# Tuning a minibinder against a BolA family regulator

The target is a BolA family transcriptional regulator from Alphaproteobacteria.

Target sequence: MTRAERLHDILTGGFQPAFLEIIDESALHAGHAGAGSGGETHYRVTLVTPVFGGLSRVERHRRVNAALAGEFAQGLHALALSLKAPGE

Starting binder: MRWRRLVEVKVSDNETVWAERDLDAGLIFIMHETDEEMSVRGPAFATEIPKFKRLFRRIARSYGVDGVEINV

The predicted pose of the binder on its target:
């Protein structure tokens, strides 16, 4: 499975999203710090879920970081995150 | 407490870079926040403090901040 497919599975299972978009931006960062010897390092994620209702931005990010800890440990270097509850 | 903030640098009035340790995962995440968005950059293992310091300084420098003192 690609990292994008694993991210999709993890975030779908953990957050029951109303909307989820995952964009691999690794090619935009080739040659930068953290770009490593392969792709699959940099992603933009838009996630809309009722799970985020009542949570601060930091709390939302902490939950996503926790869900993806295994991916970060295995080479995921960066996430640009838009994390919202429905109606935001 | 599961998270511990290790260092914080103010880039501008509305822009901050900080690092926090996730005690359960054994990872240090580097966070960048503006009024409009937040991003996460390459974690370091909590056992690799020199690597974390180099990474944090590099990221802070990319936002125009030099000479960051990191006391961890």
């Amino acid at each position: 499975m690609t990292r994008a497919e694993r991210l999709h599975d993890i975030l779908t299972g953990g957050f029951q999203p109303a909307f989820l978009e995952i964009i691999d931006e690794s090619a935009l960062h080739a040659g930068h710090a953290g770009a490593g010897s392969g792709g699959e390092t940099h992603y933009r994620v838009t996630l809309v879920t009722p799970v985020f209702g009542g949570l601060s931005r930091v709390e939302r990010h902490r939950r996503v970081n926790a869900a993806l800890a295994g991916e970060f440990a295995q080479g995921l270097h960066a996430l640009a995150l838009s994390l919202k509850a429905p109606g935001e | 407490m599961r998270w511990r903030r290790l260092v914080e640098v103010k880039v501008s009035d509305n822009e901050t870079v900080w690092a926090e340790r996730d005690l359960d995962a054994g990872l240090i995440f580097i966070m960048h926040e503006t009024d409009e968005e937040m991003s996460v950059r390459g974690p370091a293992f909590a056992t690799e403090i020199p690597k974390f310091k180099r990474l944090f300084r590099r990221i802070a420098r990319s936002y125009g901040v030099d000479g960051v003192e990191i006391n961890v």

All structures and effects on binding here are computed predictions, not measurements.

## 1. E20Q/L27M/F29H

Carrying E20Q/L27M/F29H, the binder is predicted to bind less well than the starting design, which remains our baseline. Gln20 reduces a salt bridge with target Arg62 to a hydrogen bond, and Met27 leaves target Ala69 to graze Phe72. His29 still lies against target Asn65 and Phe72, but with a more polar ring. Lost charge pairing and poorer hydrophobic cover could both contribute.

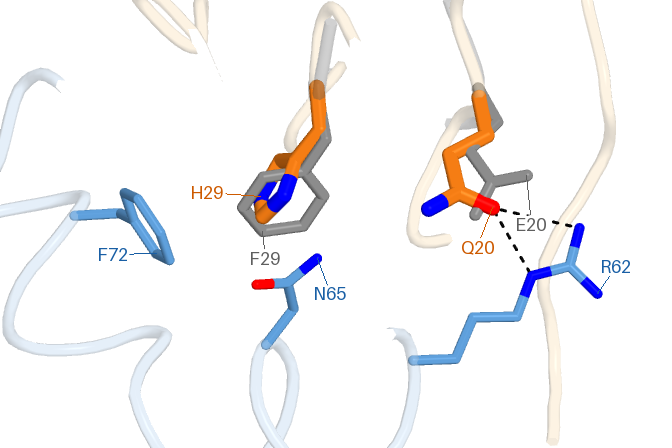
F29H and E20Q, old side chains in gray and new in orange, with target Arg62, Asn65 and Phe72 in blue. Here and below, any dashes link polar atoms that lie close in one sampled model; the text goes by what most predictions agree on, which may be fewer bonds.

## 2. F29L/E37F/M38W

In the F29L/E37F/M38W variant, predicted recognition of the target is poorer than the baseline's. The pose shifts: Phe37 takes over Met38's backbone pairing with target Leu81, Trp38 moves onto target Ala80, and Leu29 trades target Asn65 and Phe72 for His61. Salt bridges to target Arg44 and Arg62 disappear. Tryptophan may be too bulky for methionine's place.

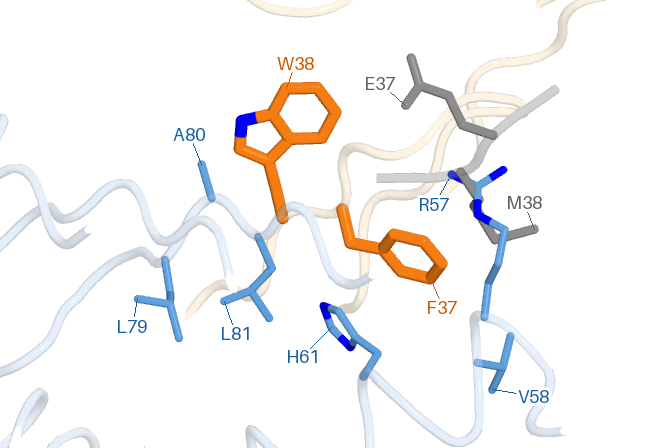
M38W and E37F near target Arg57, His61, Ala80 and Leu81, with the old binder laid onto the new pose.

## 3. W3F/F29Y/D66E

With W3F/F29Y/D66E in place, the binder is predicted to outbind the baseline, and all three mutations carry forward. Tyr29 keeps the ring against target Asn65 and Phe72 and adds a hydrogen bond to the Asn65 backbone. Phe3 still covers target Arg62, now joined by binder Met1 and Glu20, while binder position 66 makes no lasting contact. The new hydroxyl is an attractive explanation, though its effect is not isolated.

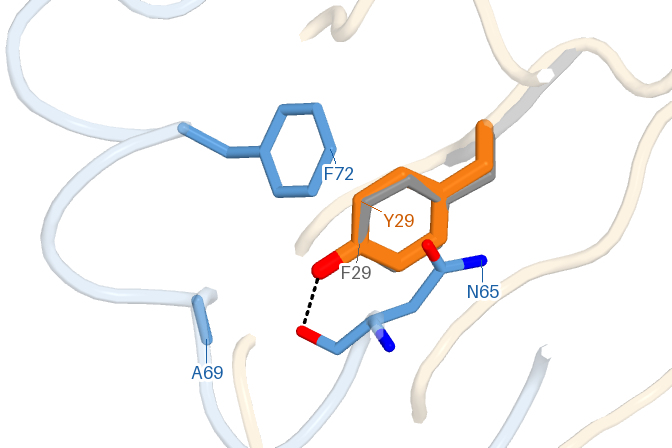
F29Y beside target Asn65, Ala69 and Phe72.

## 4. F3Y/E36D/R41Y

Against this target, F3Y/E36D/R41Y is modelled as a worse binder than the baseline. Tyr3 stays on target Arg62, Asp36 still only brushes target Arg57, and Tyr41 rests on target Ala78, which arginine merely grazed. Some packing is gained elsewhere, but binder Met1 loses target Arg63 and binder Leu27 loses target Ala69. These mixed changes offer no clear cause.

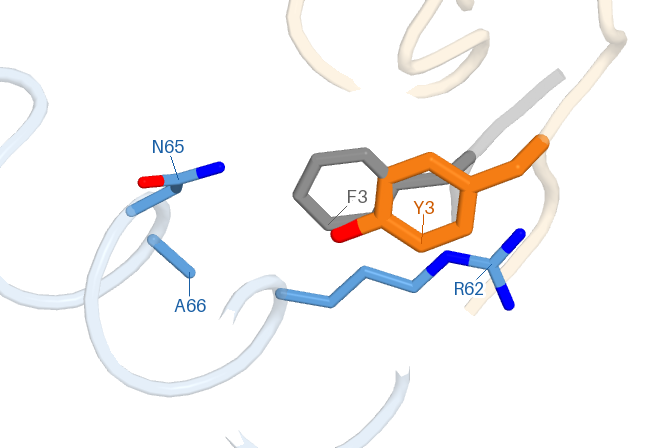
F3Y beside target Arg62, Asn65 and Ala66.

## 5. E20A/E36L/R41F

Consider E20A/E36L/R41F, which is predicted to hurt binding badly. The candidate cannot be placed reliably on the target, so we have only the old contacts to reason from. Alanine cannot replace Glu20's salt bridge with target Arg62, a plausible cost, whereas binder Glu36 and Arg41 make only glancing contacts in the baseline.

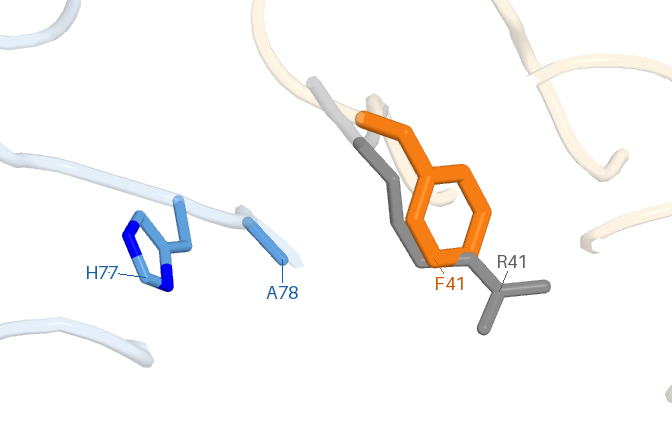
R41F with target His77 and Ala78.

## 6. E36Q/R41Q/G42P

Introduce E36Q/R41Q/G42P and you get a decline in predicted binding. Both glutamines remain peripheral, like the residues they replace. Binder Gly42 pairs backbone to backbone with target His77, whereas proline, lacking an amide hydrogen, only leans on it. Its rigid ring may suit this strand poorly.

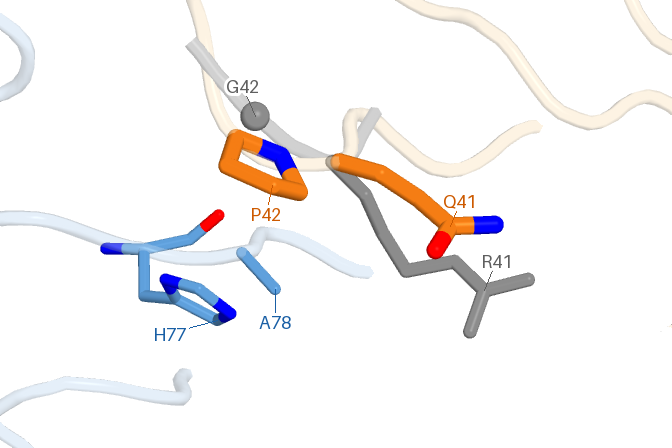
G42P and R41Q beside target His77 and Ala78.

## 7. E33F/E36K/R41L

Carrying E33F/E36K/R41L, the binder is expected to bind more weakly than the baseline. Phe33 spreads over target Arg57, Val58 and His61 but gives up the salt bridge to Arg57. Lys36 loses a faint contact with that arginine, and Leu41 just skims target His77. Extra packing apparently cannot offset these charge changes, which remove two acids near a positive side chain.

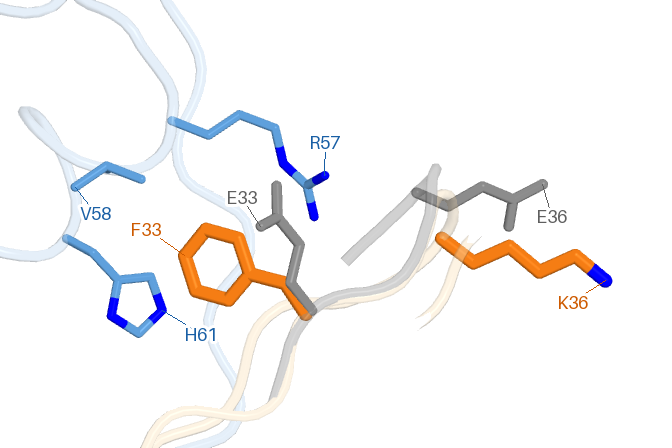
E33F and E36K with target Arg57, Val58 and His61.

## 8. T34D/M38L/P43V

In the T34D/M38L/P43V variant, predicted recognition is greatly improved, and it becomes the baseline. Leu38 touches target Val58 as well as Arg57 and His61, exchanging backbone pairing with target Leu81 for a backbone hydrogen bond to His61. Asp34 keeps a backbone hydrogen bond to target Arg57 while bringing negative charge nearby, and Val43 replaces proline against target Phe72.

Leucine's fit, the added charge and valine's preference for strands could each help. The gain comes despite binder Gly42 losing its backbone pairing with target His77, so that bond seems dispensable.

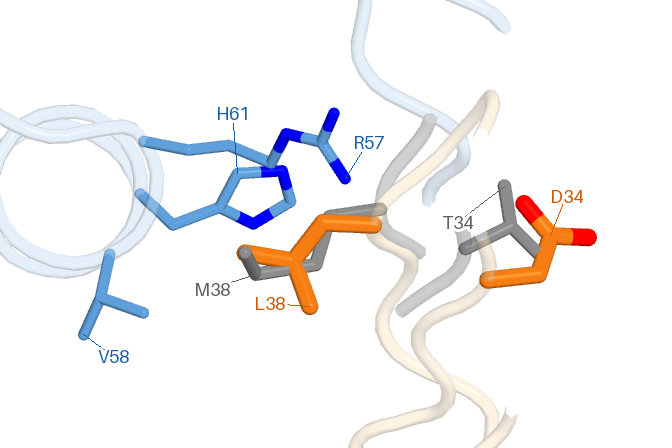
M38L and T34D beside target Arg57, Val58 and His61.

## 9. V7I/H32Y/R41K

With V7I/H32Y/R41K in place, the binder roughly matches the baseline in predicted binding, and the mutations are not kept. Binder positions 7 and 32 make no stable contact before or after, and Lys41 preserves arginine's charge and light touch on target His77. Binder Glu37 loses its salt bridge to target Arg44 at no evident cost.

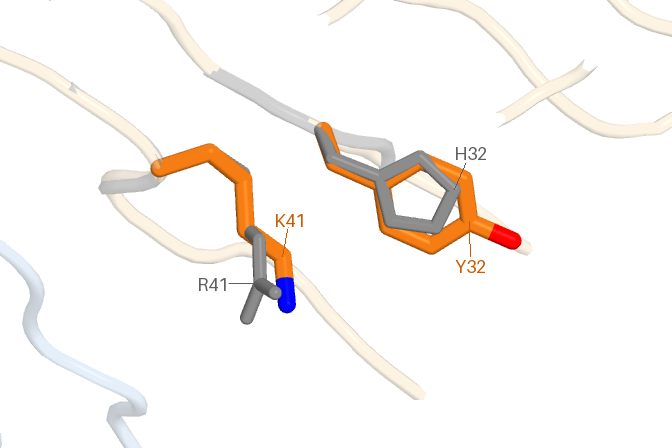
R41K and H32Y, with no target residue near enough to draw.

## 10. Y29K/M31F/E37A

For this target, Y29K/M31F/E37A is computed to be a far worse binder than the baseline. No trustworthy pose emerges. The mutations remove the tyrosine that engages target Asn65 and Phe72, put a rigid ring where methionine meets target His61, and delete the acid facing target Arg44. Disrupted central packing is a reasonable suspect.

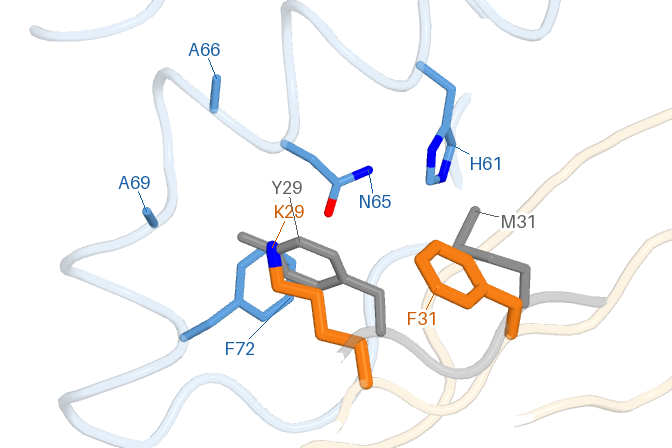
Y29K and M31F with target His61, Asn65 and Phe72.

## 11. E20D/A25L/F45D

Take E20D/A25L/F45D, which sharply reduces predicted binding. The shorter Asp20 retains the salt bridge to target Arg62 but no longer packs against it, and Asp45 abandons phenylalanine's contact with target Ala73. Position 25 goes from brushing target Ala69 to resting on Ala66, seemingly too little compensation for the packing lost.

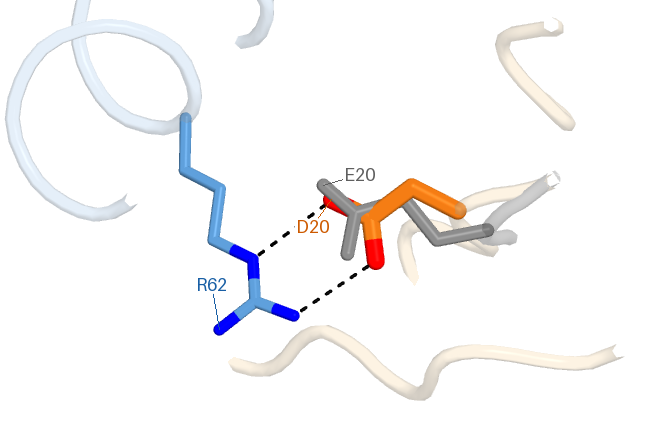
E20D beside target Arg62.

## 12. E33D/V40E/V43N

Introduce E33D/V40E/V43N and the result is a steep fall in modelled binding. Asp33 preserves the salt bridge to target Arg57. Glu40 keeps its backbone pairing with target Leu79 and gains a hydrogen bond to target Asn65, but loses valine's packing on target Phe72 and Leu79. Asn43 stays against Phe72. This hydrophobic patch probably tolerates polar side chains poorly, since they must shed water to approach it.

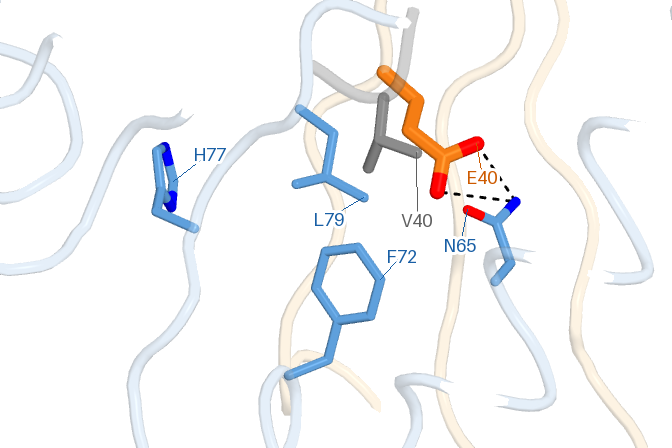
V40E among target Asn65, Phe72, His77 and Leu79.

## 13. M1P/L27E/E37Q

Carrying M1P/L27E/E37Q, the binder is predicted to be severely impaired relative to the baseline. Pro1 loses methionine's contacts with target Arg62, Arg63 and Ala66, and Glu27 hardly reaches target Ala69, which leucine covers. Gln37 swaps the salt bridge with target Arg44 for a backbone hydrogen bond to Arg57. Candidate 9 tolerates losing that bridge, so the missing nonpolar packing looks the likelier cause.

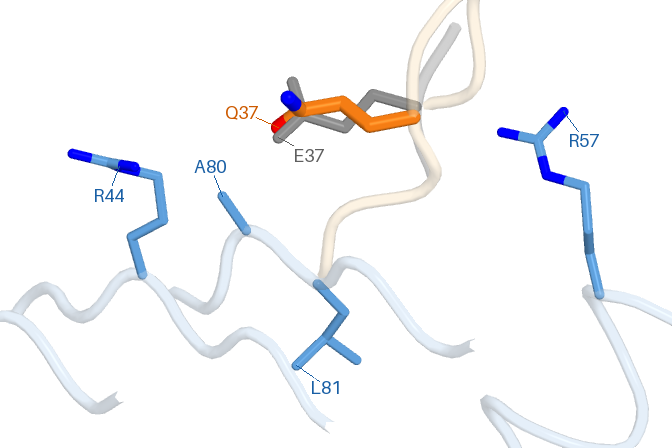
E37Q with target Arg44, Arg57, Ala80 and Leu81.

## 14. Y29V/E36D/L38A

In the Y29V/E36D/L38A variant, computed recognition is much poorer than the baseline's. Val29 loses target Phe72 and the hydrogen bond to target Asn65. Ala38 regains backbone pairing with target Leu81 and still touches His61, but no longer reaches target Arg57 or Val58. Position 36 remains marginal. The two smaller side chains probably leave the interface underfilled.

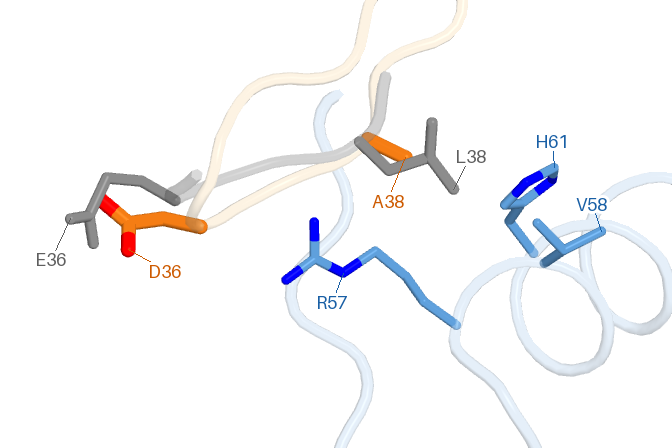
L38A and E36D near target Arg57, Val58 and His61.

## 15. S39Q/V40Y/R41N

With S39Q/V40Y/R41N in place, the binder is predicted to fall far short of the baseline. Tyr40 contacts target Phe72 and Ala78 but loses both packing and backbone pairing with target Leu79. Gln39 lets go of target Ala80, and Asn41 loses the slight contact with target His77. The large ring may pry the paired strands apart.

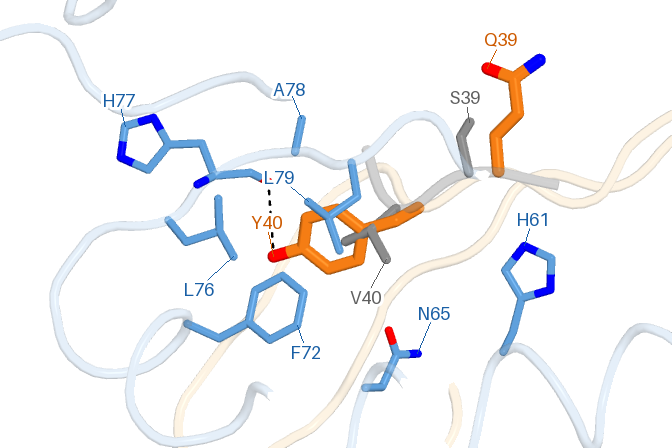
V40Y and S39Q with target Phe72, Ala78 and Leu79.

## 16. M31H/E33W/L38Q

Toward the target, M31H/E33W/L38Q is expected to be a much weaker binder than the baseline. Its placement is too uncertain to read new contacts. Two nonpolar binder residues that meet target His61 become polar, and the acid paired with target Arg57 becomes a bulky aromatic. Any of these could undermine this end of the interface.

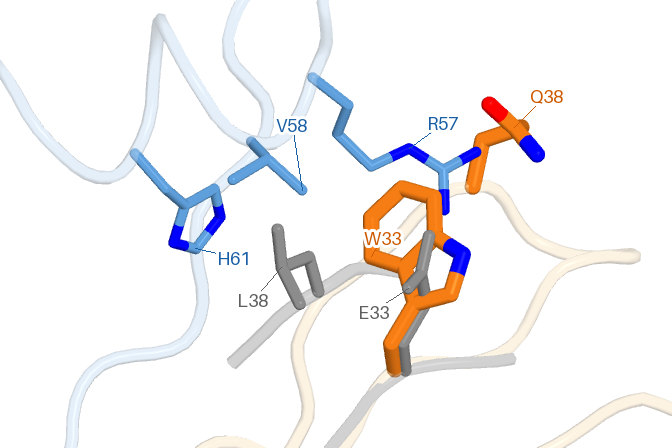
L38Q and E33W near target Arg57, Val58 and His61, with the variant laid onto the baseline's pose.

## What this target wants

The best design combines W3F/F29Y/D66E with T34D/M38L/P43V. Its interface is confidently modelled, and it is predicted to bind far better than the starting design.

Final binder: MRFRRLVEVKVSDNETVWAERDLDAGLIYIMHEDDEELSVRGVAFATEIPKFKRLFRRIARSYGVEGVEINV

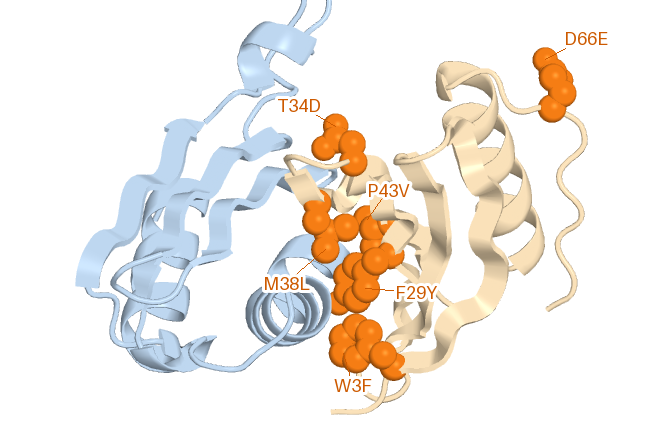
The final complex, with the target in pale blue, the binder in pale orange and side chains that differ from the start as orange spheres.

The predictions favor a binder strand that pairs with the target's backbone at Leu79 and presents medium-sized hydrophobic side chains: Leu38 against target Arg57, Val58 and His61, and Val40 and Val43 against target Phe72. Alongside, binder Met31 covers target His61, and binder Tyr29 supplies both aromatic packing and a hydrogen bond to target Asn65. Binder Met1, Phe3, Leu27 and Phe45 extend the nonpolar cover along the target's helical surface.

They also favor acids facing the target's arginines, especially binder Glu20 at Arg62 and binder Glu33 at Arg57, while the bridge to target Arg44 looks less important. Every candidate that removes the positive charge at binder position 41 fares worse, though its sparse contacts do not explain why.

The changes to avoid appear to be shrinking binder positions 29 or 38, putting bulky rings or polar groups at 38 or 40, and placing acids at 27 or 45. Because the mutations always come in groups, each of these preferences remains an inference.